Mutations in an antibody Fv directed at a DUF4440 domain protein

The surface that the binder covers on this DUF4440 domain-containing protein from Bacillota takes in one side of a helix, neighbouring strands and nearby loops. It presents acidic, polar and hydrophobic side chains close together. Structures and outcomes alike are computed rather than measured, and each change in binding reflects how a prediction rates that variant's interface.

Target sequence: MKDAIQTSKTIWNAMHEENKEALETYIMPNAWFVHMGITADRDEEIAIIMKRGIVYDTINIEKQEVNTVGPVTFVYSKMKLTAIVNGQSVTNPFVVTEAYIEEEGKLRLASMSYTRINY

Starting Fv: VH: QVQLLESGGKLVKPGGSLRLSCAASGFTVYEYNMIWIRQAPGKGLEWISYIRRKSLFTIYADSLMGRFTISRDNAKNSLYLQMNSLRTEDTAVYYCARRLHILFGVLLDDNDEDHWGQGTLVTVSS VL: DIVMTQSPLSLPVTPGEPASISCRSSQSLLDMFLGQVLEWYLQKPGQSPQLLIYLASKRASGVPDRFSGSGSGTDFTLKISRVEAEDAGVYYCMQYLDGLQTFGGGTKVEIK

In silico complex, binder last:
């Protein structure tokens, strides 16, 4: 739990601020992102953000839970996310699964998957 | 300059096997989604298979019934199509192509041109 | 599988006149994340296919502005405002929803 929540928040802030350097720093080169069935690798995800294919307008993180399984630290981020996708503003409740691995003494994101909550 | 060159098309008897090659230059095959498409004489285009960039993920047209396999050799910067149990209806010009790189409604690359090879003819006949 | 139906199958056109080609899909091609996953291709006589339109309405680099794509959901149209001799060939629509790709049957444009 120690650095994982802070790393998670740093990444979410970088997505909102469109901070390419921070995203490249905290995300593994071979990480994958799954957006409700659409898979992007790290370089694709960063390019989508920089080209505003997804604009992270409002990231309301409601709860974060940490679970460590072997070498992997998971952060489960429950949130209400307002994003602009294909020019349309959409708001969805998600639990986002974030997998972190330690590299050279620092946590870096290895995988991120968006699971929409059906209430 | 981006180029794709197919090779290996020839006359094969029904039930035979054949491997097609697609040599790429001017770009790295591993970095792009790649596909095979065929065109029977006087007919339309038919998609065959897909391999995702930076991945072993592949998709095939259902009509092939598991007879074809797409693969990639990064060291040779080449794409392959292994064709087994060939039938007369597999007679076609076979194209390899590089897919346009689009996600989330945006073009992710500087290059918004698709690229196709010139094709290689496979004839399946007794 | 998503079925793509093109009409007409053959389209004779006088140079300088407009042309319109229809493509209909068996289900909606609008994806909330990907957009309209519909492309148009031209195959000129003796050549490999080339991309004209992507995301239903965006012209690929180097495509003249006399070509335009429109439509959404299940109904799509390619228009050529003034046909030129070099526009002869077979036009295909193609969908790639869910990673599976399907071409329409083609529309042969002939210069008369």

The prefixes H: and L: mark the binder's heavy and light chains, and residues without a prefix belong to the target. Numbering runs sequentially along each chain and follows no antibody scheme. At the start, CDR-H2 faces the acidic residues D41, D43 and E44, CDR-H3 lies along the helix and reaches H35 and I54, and CDR-L1 meets M36, I38 and N86. Each step mutates the working design, initially the starting Fv, and is compared with it.

In step 1, the H:S55Y mutant looks like a wash in the prediction. The CDR-H2 serine only grazes W32, whereas tyrosine rests against it and forms a hydrogen bond. H:R52 also gains a hydrogen bond to the T39 backbone and a salt bridge with E44. These additions do not explain the flat result, and serine stays.

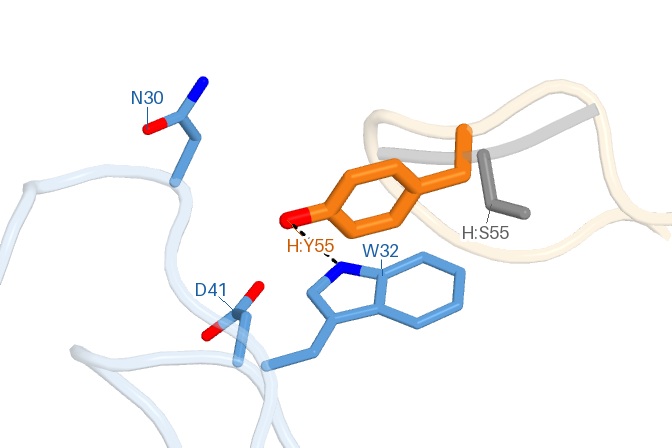
H:S55Y beside N30, W32 and D41, with the old side chain in gray, the new one in orange and target residues in blue. The close-ups each come from a single predicted structure, whose polar contacts are dashed; the text counts only contacts that most of the models share.

In step 2, the predicted consequence of H:K54G is weakened binding. This CDR-H2 lysine forms a salt bridge with D43, and glycine makes no lasting contact. Removing a positive charge from an acidic patch is the likely cost, perhaps along with a more flexible loop. Lysine is retained.

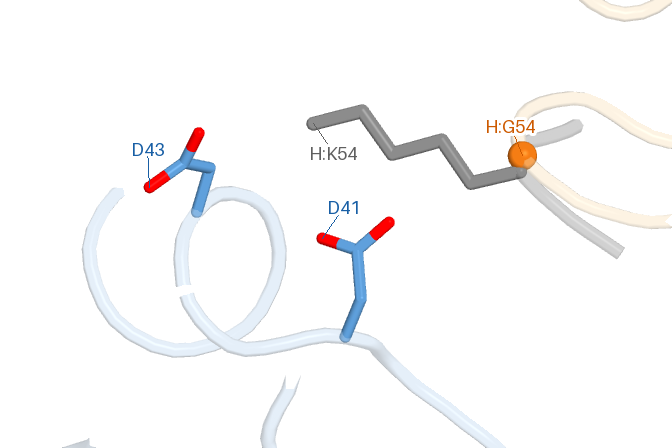
H:K54G with target residues D41 and D43.

Carrying L:G35D in step 3, the binder is essentially unchanged in predicted binding. Glycine and aspartate each only brush N86 from CDR-L1. Elsewhere, H:V106 gains I48, H:L108 gains K51 and L:M32 takes over M36 from L:F33, while H:F104 loses G53. The shifts may offset one another, and the mutation is not adopted.

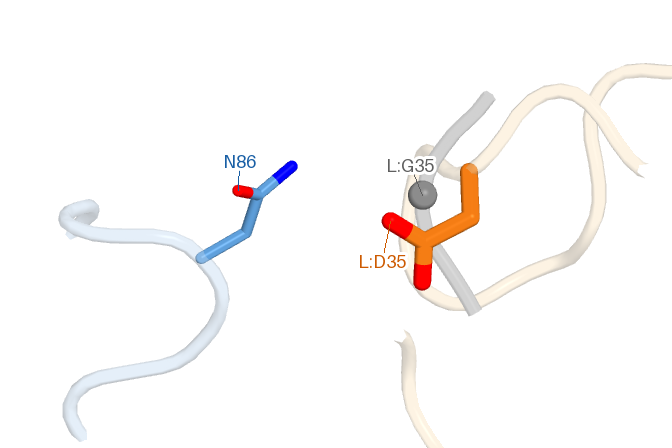
L:G35D with target residue N86.

The H:L103V mutant of step 4 looks like a setback in the model. Leucine in CDR-H3 lies against A40, E44 and I48, and the shorter valine keeps E44 and I48 but misses A40. H:F104 and H:V106 also leave G53, although H:R52 gains the same bonds as in step 1. Valine branches close to the backbone and may seat the whole loop less well. Leucine stays.

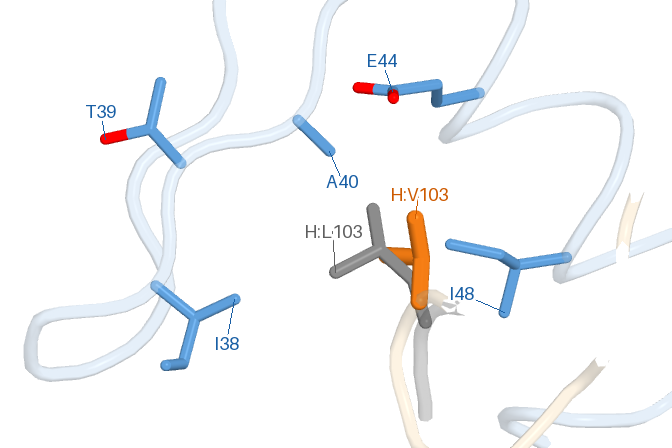
H:L103V among I38, T39, A40, E44 and I48.

For L:L34V in step 5, the computed consequence is weaker binding. The CDR-L1 leucine covers I38, while valine loses that contact and merely skims N86. Since both are hydrophobic, the difference probably lies in reach. The mutation is discarded.

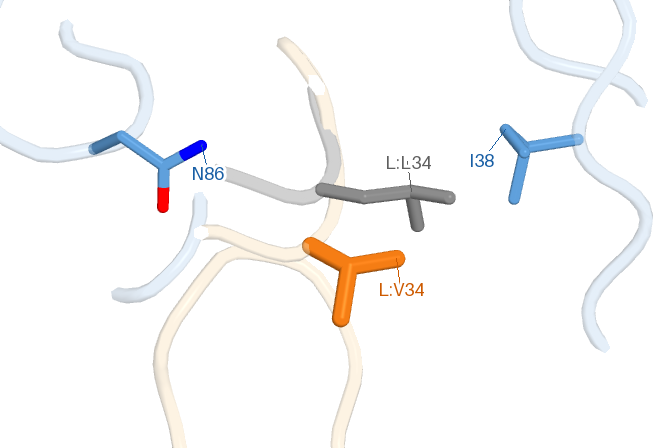
L:L34V with target residues I38 and N86.

With H:V106A in step 6, the binder is predicted to be impaired in binding. Valine in CDR-H3 sits against G53, and alanine makes only a glancing contact with I48. H:F104 loses G53 as well, and the backbone hydrogen bond between H:L107 and K51 disappears. A glycine on the target leaves room for the binder to fill, and alanine appears too small to do so. Valine is kept.

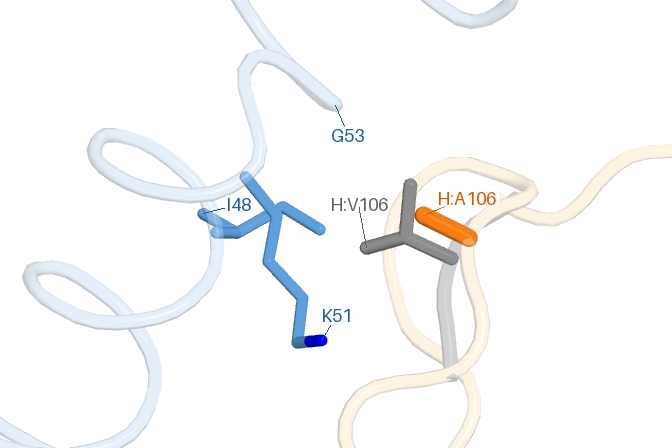
H:V106A near I48, K51 and G53.

In step 7, the H:Y32H mutant looks like an improvement in predicted binding. Neither residue at this CDR-H1 position makes a persistent contact with the target. The visible change is at K51, which gives up its hydrogen bond with H:L107 and forms a salt bridge with H:D110. The effect is presumably indirect, perhaps a repositioning of CDR-H3 by the smaller ring. H:Y32H enters the working design.

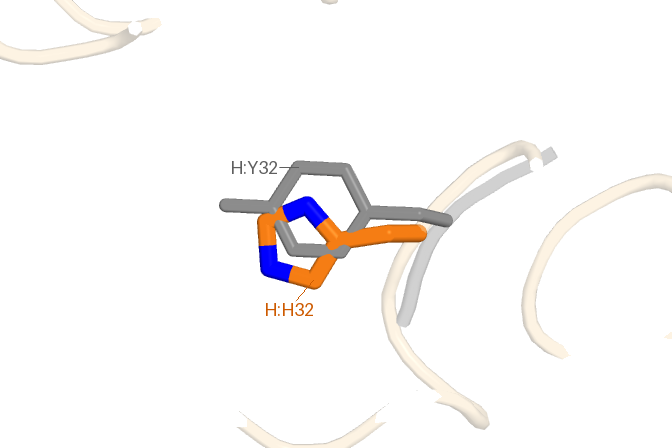
H:Y32H, with no target residue close enough to be drawn.

The modelled consequence of H:R53E in step 8 is greatly weakened binding. The CDR-H2 arginine forms salt bridges with D41 and E44 and lies along E44, whereas glutamate holds no stable contact. H:K54 also loses D43, and H:L103 loses E44. A negative charge facing this acidic cluster probably replaces attraction with repulsion and displaces its neighbours. Arginine stays.

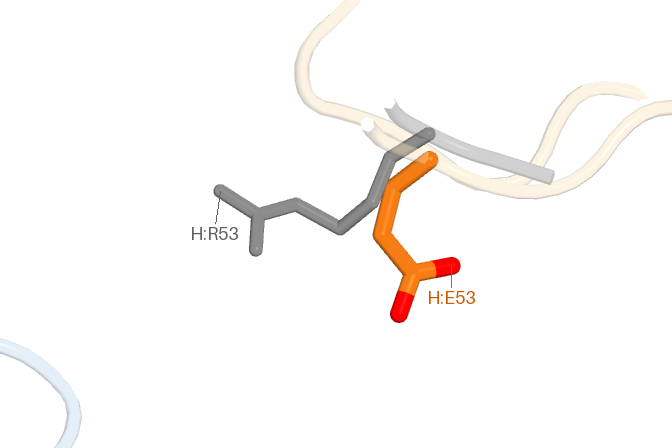
H:R53E, with the old binder laid onto the new pose and no target residue close enough to be drawn.

Carrying L:D31H in step 9, the binder is improved in computed binding. The CDR-L1 aspartate is only marginally in contact with N86, while histidine settles against I38, alongside L:F33 and L:L34. A largely neutral ring plausibly suits this hydrophobic side chain better than a carboxylate does. L:D31H joins H:Y32H in the working design.

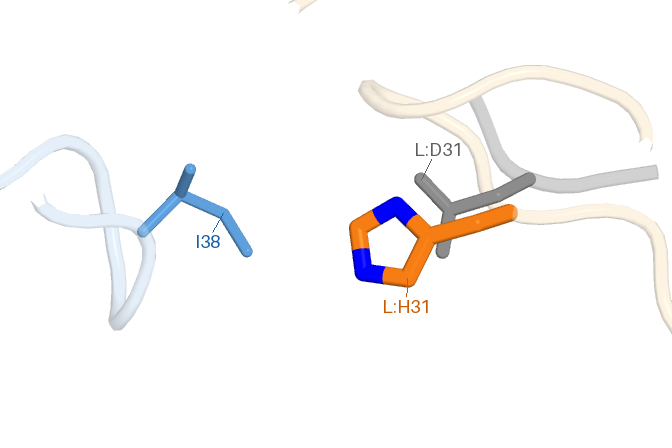
L:D31H with target residue I38.

In step 10, the H:F104L mutant looks like a large step backward in the prediction. The CDR-H3 phenylalanine nestles among H35, I38, I48, G53 and I54, and leucine keeps all of these except G53. That loss alone is a poor explanation, since it also occurs without penalty in step 3. More likely, a broad, flat ring fills the site more closely than a branched chain touching much the same residues. Phenylalanine is retained.

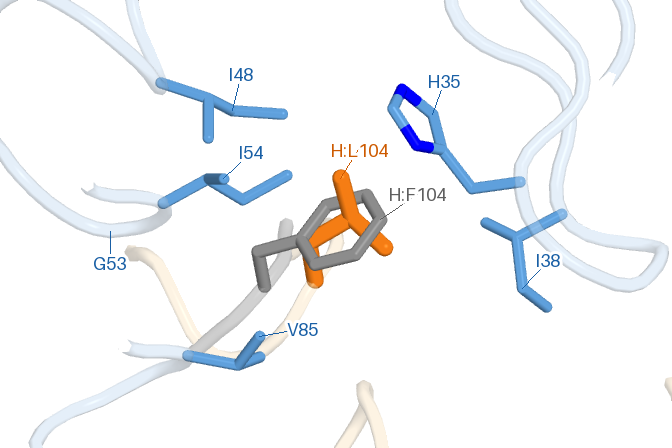
H:F104L among H35, I38, I48, G53, I54 and V85.

In step 11, the expected consequence of H:F104Y is weakened binding. Tyrosine keeps I38, I48 and I54 but loses H35 and G53, and H:L103 comes away from A40. An aromatic ring is therefore not sufficient. The added hydroxyl may be too bulky or too polar for this mostly hydrophobic site, and the mutation is dropped.

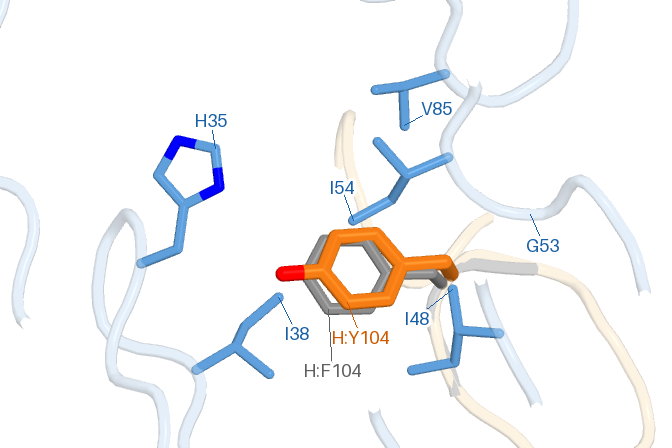
H:F104Y among H35, I38, I48, G53, I54 and V85.

With H:H101N in step 12, the binder is predicted to be improved in binding. Histidine in CDR-H3 hydrogen-bonds to E44 and presses against it, and asparagine keeps only the hydrogen bond. H:L103 also loses A40, which suggests that this contact is not the whole story in step 4, and L:F33 loses V85. The contacts do not account for the gain, though a compact amide may bond to E44 with less crowding. H:H101N is carried forward with H:Y32H and L:D31H.

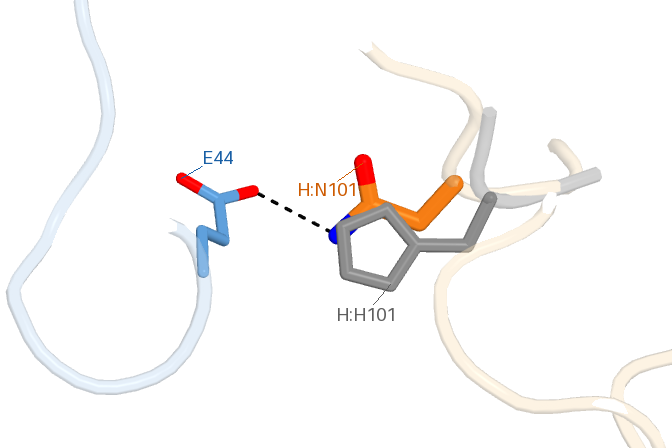
H:H101N with target residue E44.

The H:R53S mutant of step 13 looks like a major setback in the model. Serine gives up the salt bridges with D41 and E44 and scarcely reaches the latter. H:K54 swings from D43 to D41, H:R52 loses T39 and H:L103 loses E44, while H:L107 regains its hydrogen bond with K51. Because serine is neutral, repulsion is not needed for a large loss, and the site appears to need a long, positive side chain. Arginine remains.

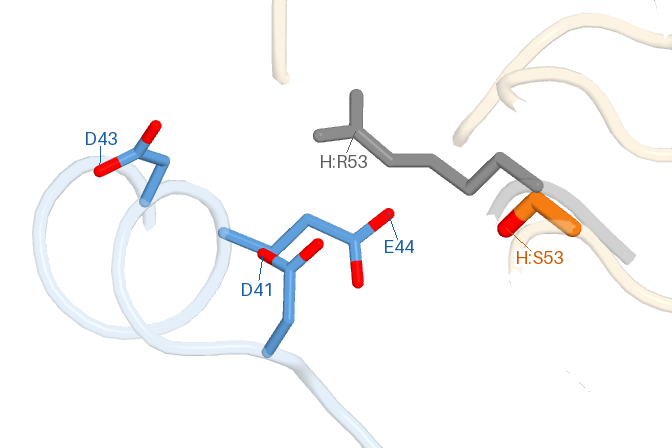
H:R53S facing D41, D43 and E44.

In step 14, H:F104L is applied to the working design that now contains H:H101N, and the predicted consequence is much weaker binding. Here phenylalanine touches V85 as well as H35, I38, I48, G53 and I54, while leucine holds only I48 and I54. L:F33 picks up V85 and H:L107 bonds to K51, evidently without compensating. The agreement with step 10 supports the inference that leucine underfills the site, and phenylalanine stays.

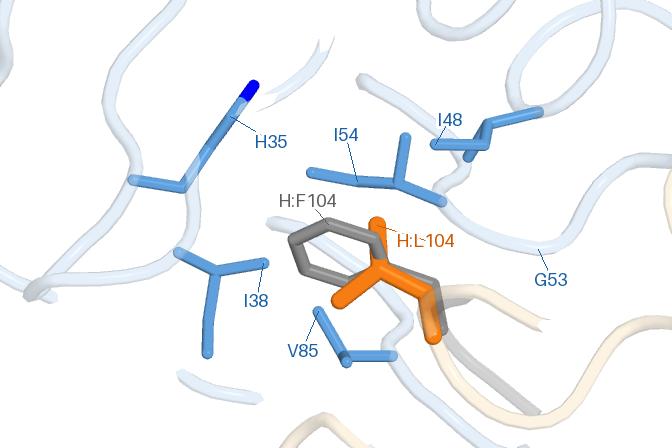
H:F104L in the design carrying H:H101N, among H35, I38, I48, G53, I54 and V85.

Carrying H:R53K in step 15, the binder is impaired in predicted binding. Lysine preserves the salt bridges with D41 and E44 and still lies along E44. However, H:K54 moves from D43 to D41, H:S55 leaves W32 and H:L103 leaves E44, although H:L107 again bonds to K51. The penalty is smaller than with glutamate or serine, so charge seems to supply part of what is needed. Arginine's longer reach and planar guanidinium group may also keep its neighbours in place, since every replacement tried disturbs H:K54 and H:L103. The mutation is not kept.

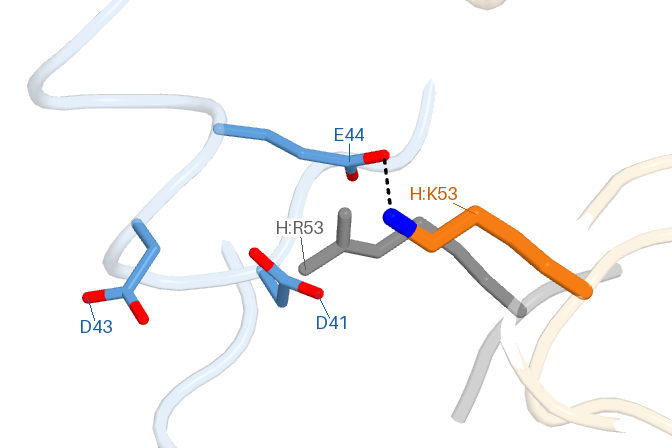
H:R53K facing D41, D43 and E44.

The best design overall is H:Y32H+H:H101N+L:D31H. Its predicted binding is far better than that of the starting Fv, and its interface is modelled with confidence.

Final Fv: VH: QVQLLESGGKLVKPGGSLRLSCAASGFTVYEHNMIWIRQAPGKGLEWISYIRRKSLFTIYADSLMGRFTISRDNAKNSLYLQMNSLRTEDTAVYYCARRLNILFGVLLDDNDEDHWGQGTLVTVSS VL: DIVMTQSPLSLPVTPGEPASISCRSSQSLLHMFLGQVLEWYLQKPGQSPQLLIYLASKRASGVPDRFSGSGSGTDFTLKISRVEAEDAGVYYCMQYLDGLQTFGGGTKVEIK

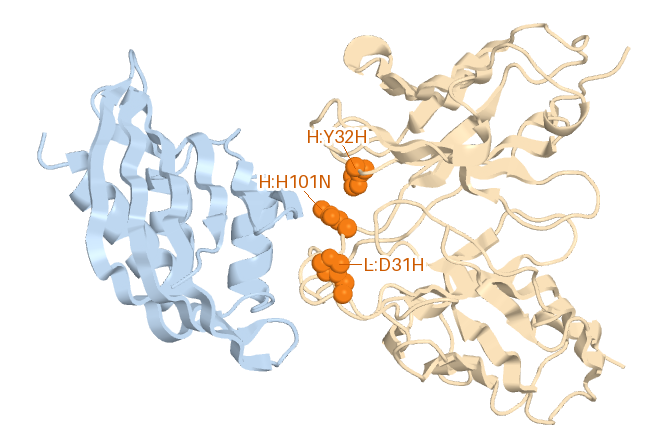
The whole final complex, with the target in pale blue, the binder in pale orange and the side chains that differ from the start as orange spheres.

On this target, the predictions favor positive charge opposite the acidic patch, with arginine at H:53 for D41 and E44 and lysine at H:54 for D43. Asparagine at H:101 is preferred over histidine as a hydrogen-bond partner for E44, and aspartate at H:110 pairs with K51. Histidine is also preferred over tyrosine at H:32, apparently through an indirect effect.

For the hydrophobic surface, they favor phenylalanine at H:104, set among H35, I38, I48, G53, I54 and V85. Leucine at H:103 and valine at H:106 support it, and the unvaried H:L108 covers the helix. On the light chain, histidine at L:31 and leucine at L:34 suit I38, while L:M32 and L:F33 make backbone hydrogen bonds with N86. The changes to avoid, according to the predictions, are replacing H:R53 even with lysine, stripping the side chain from H:54, placing leucine or tyrosine at H:104, and shortening H:103, H:106 or L:34. Tyrosine at H:55 and aspartate at L:35 are tolerated but bring no predicted benefit.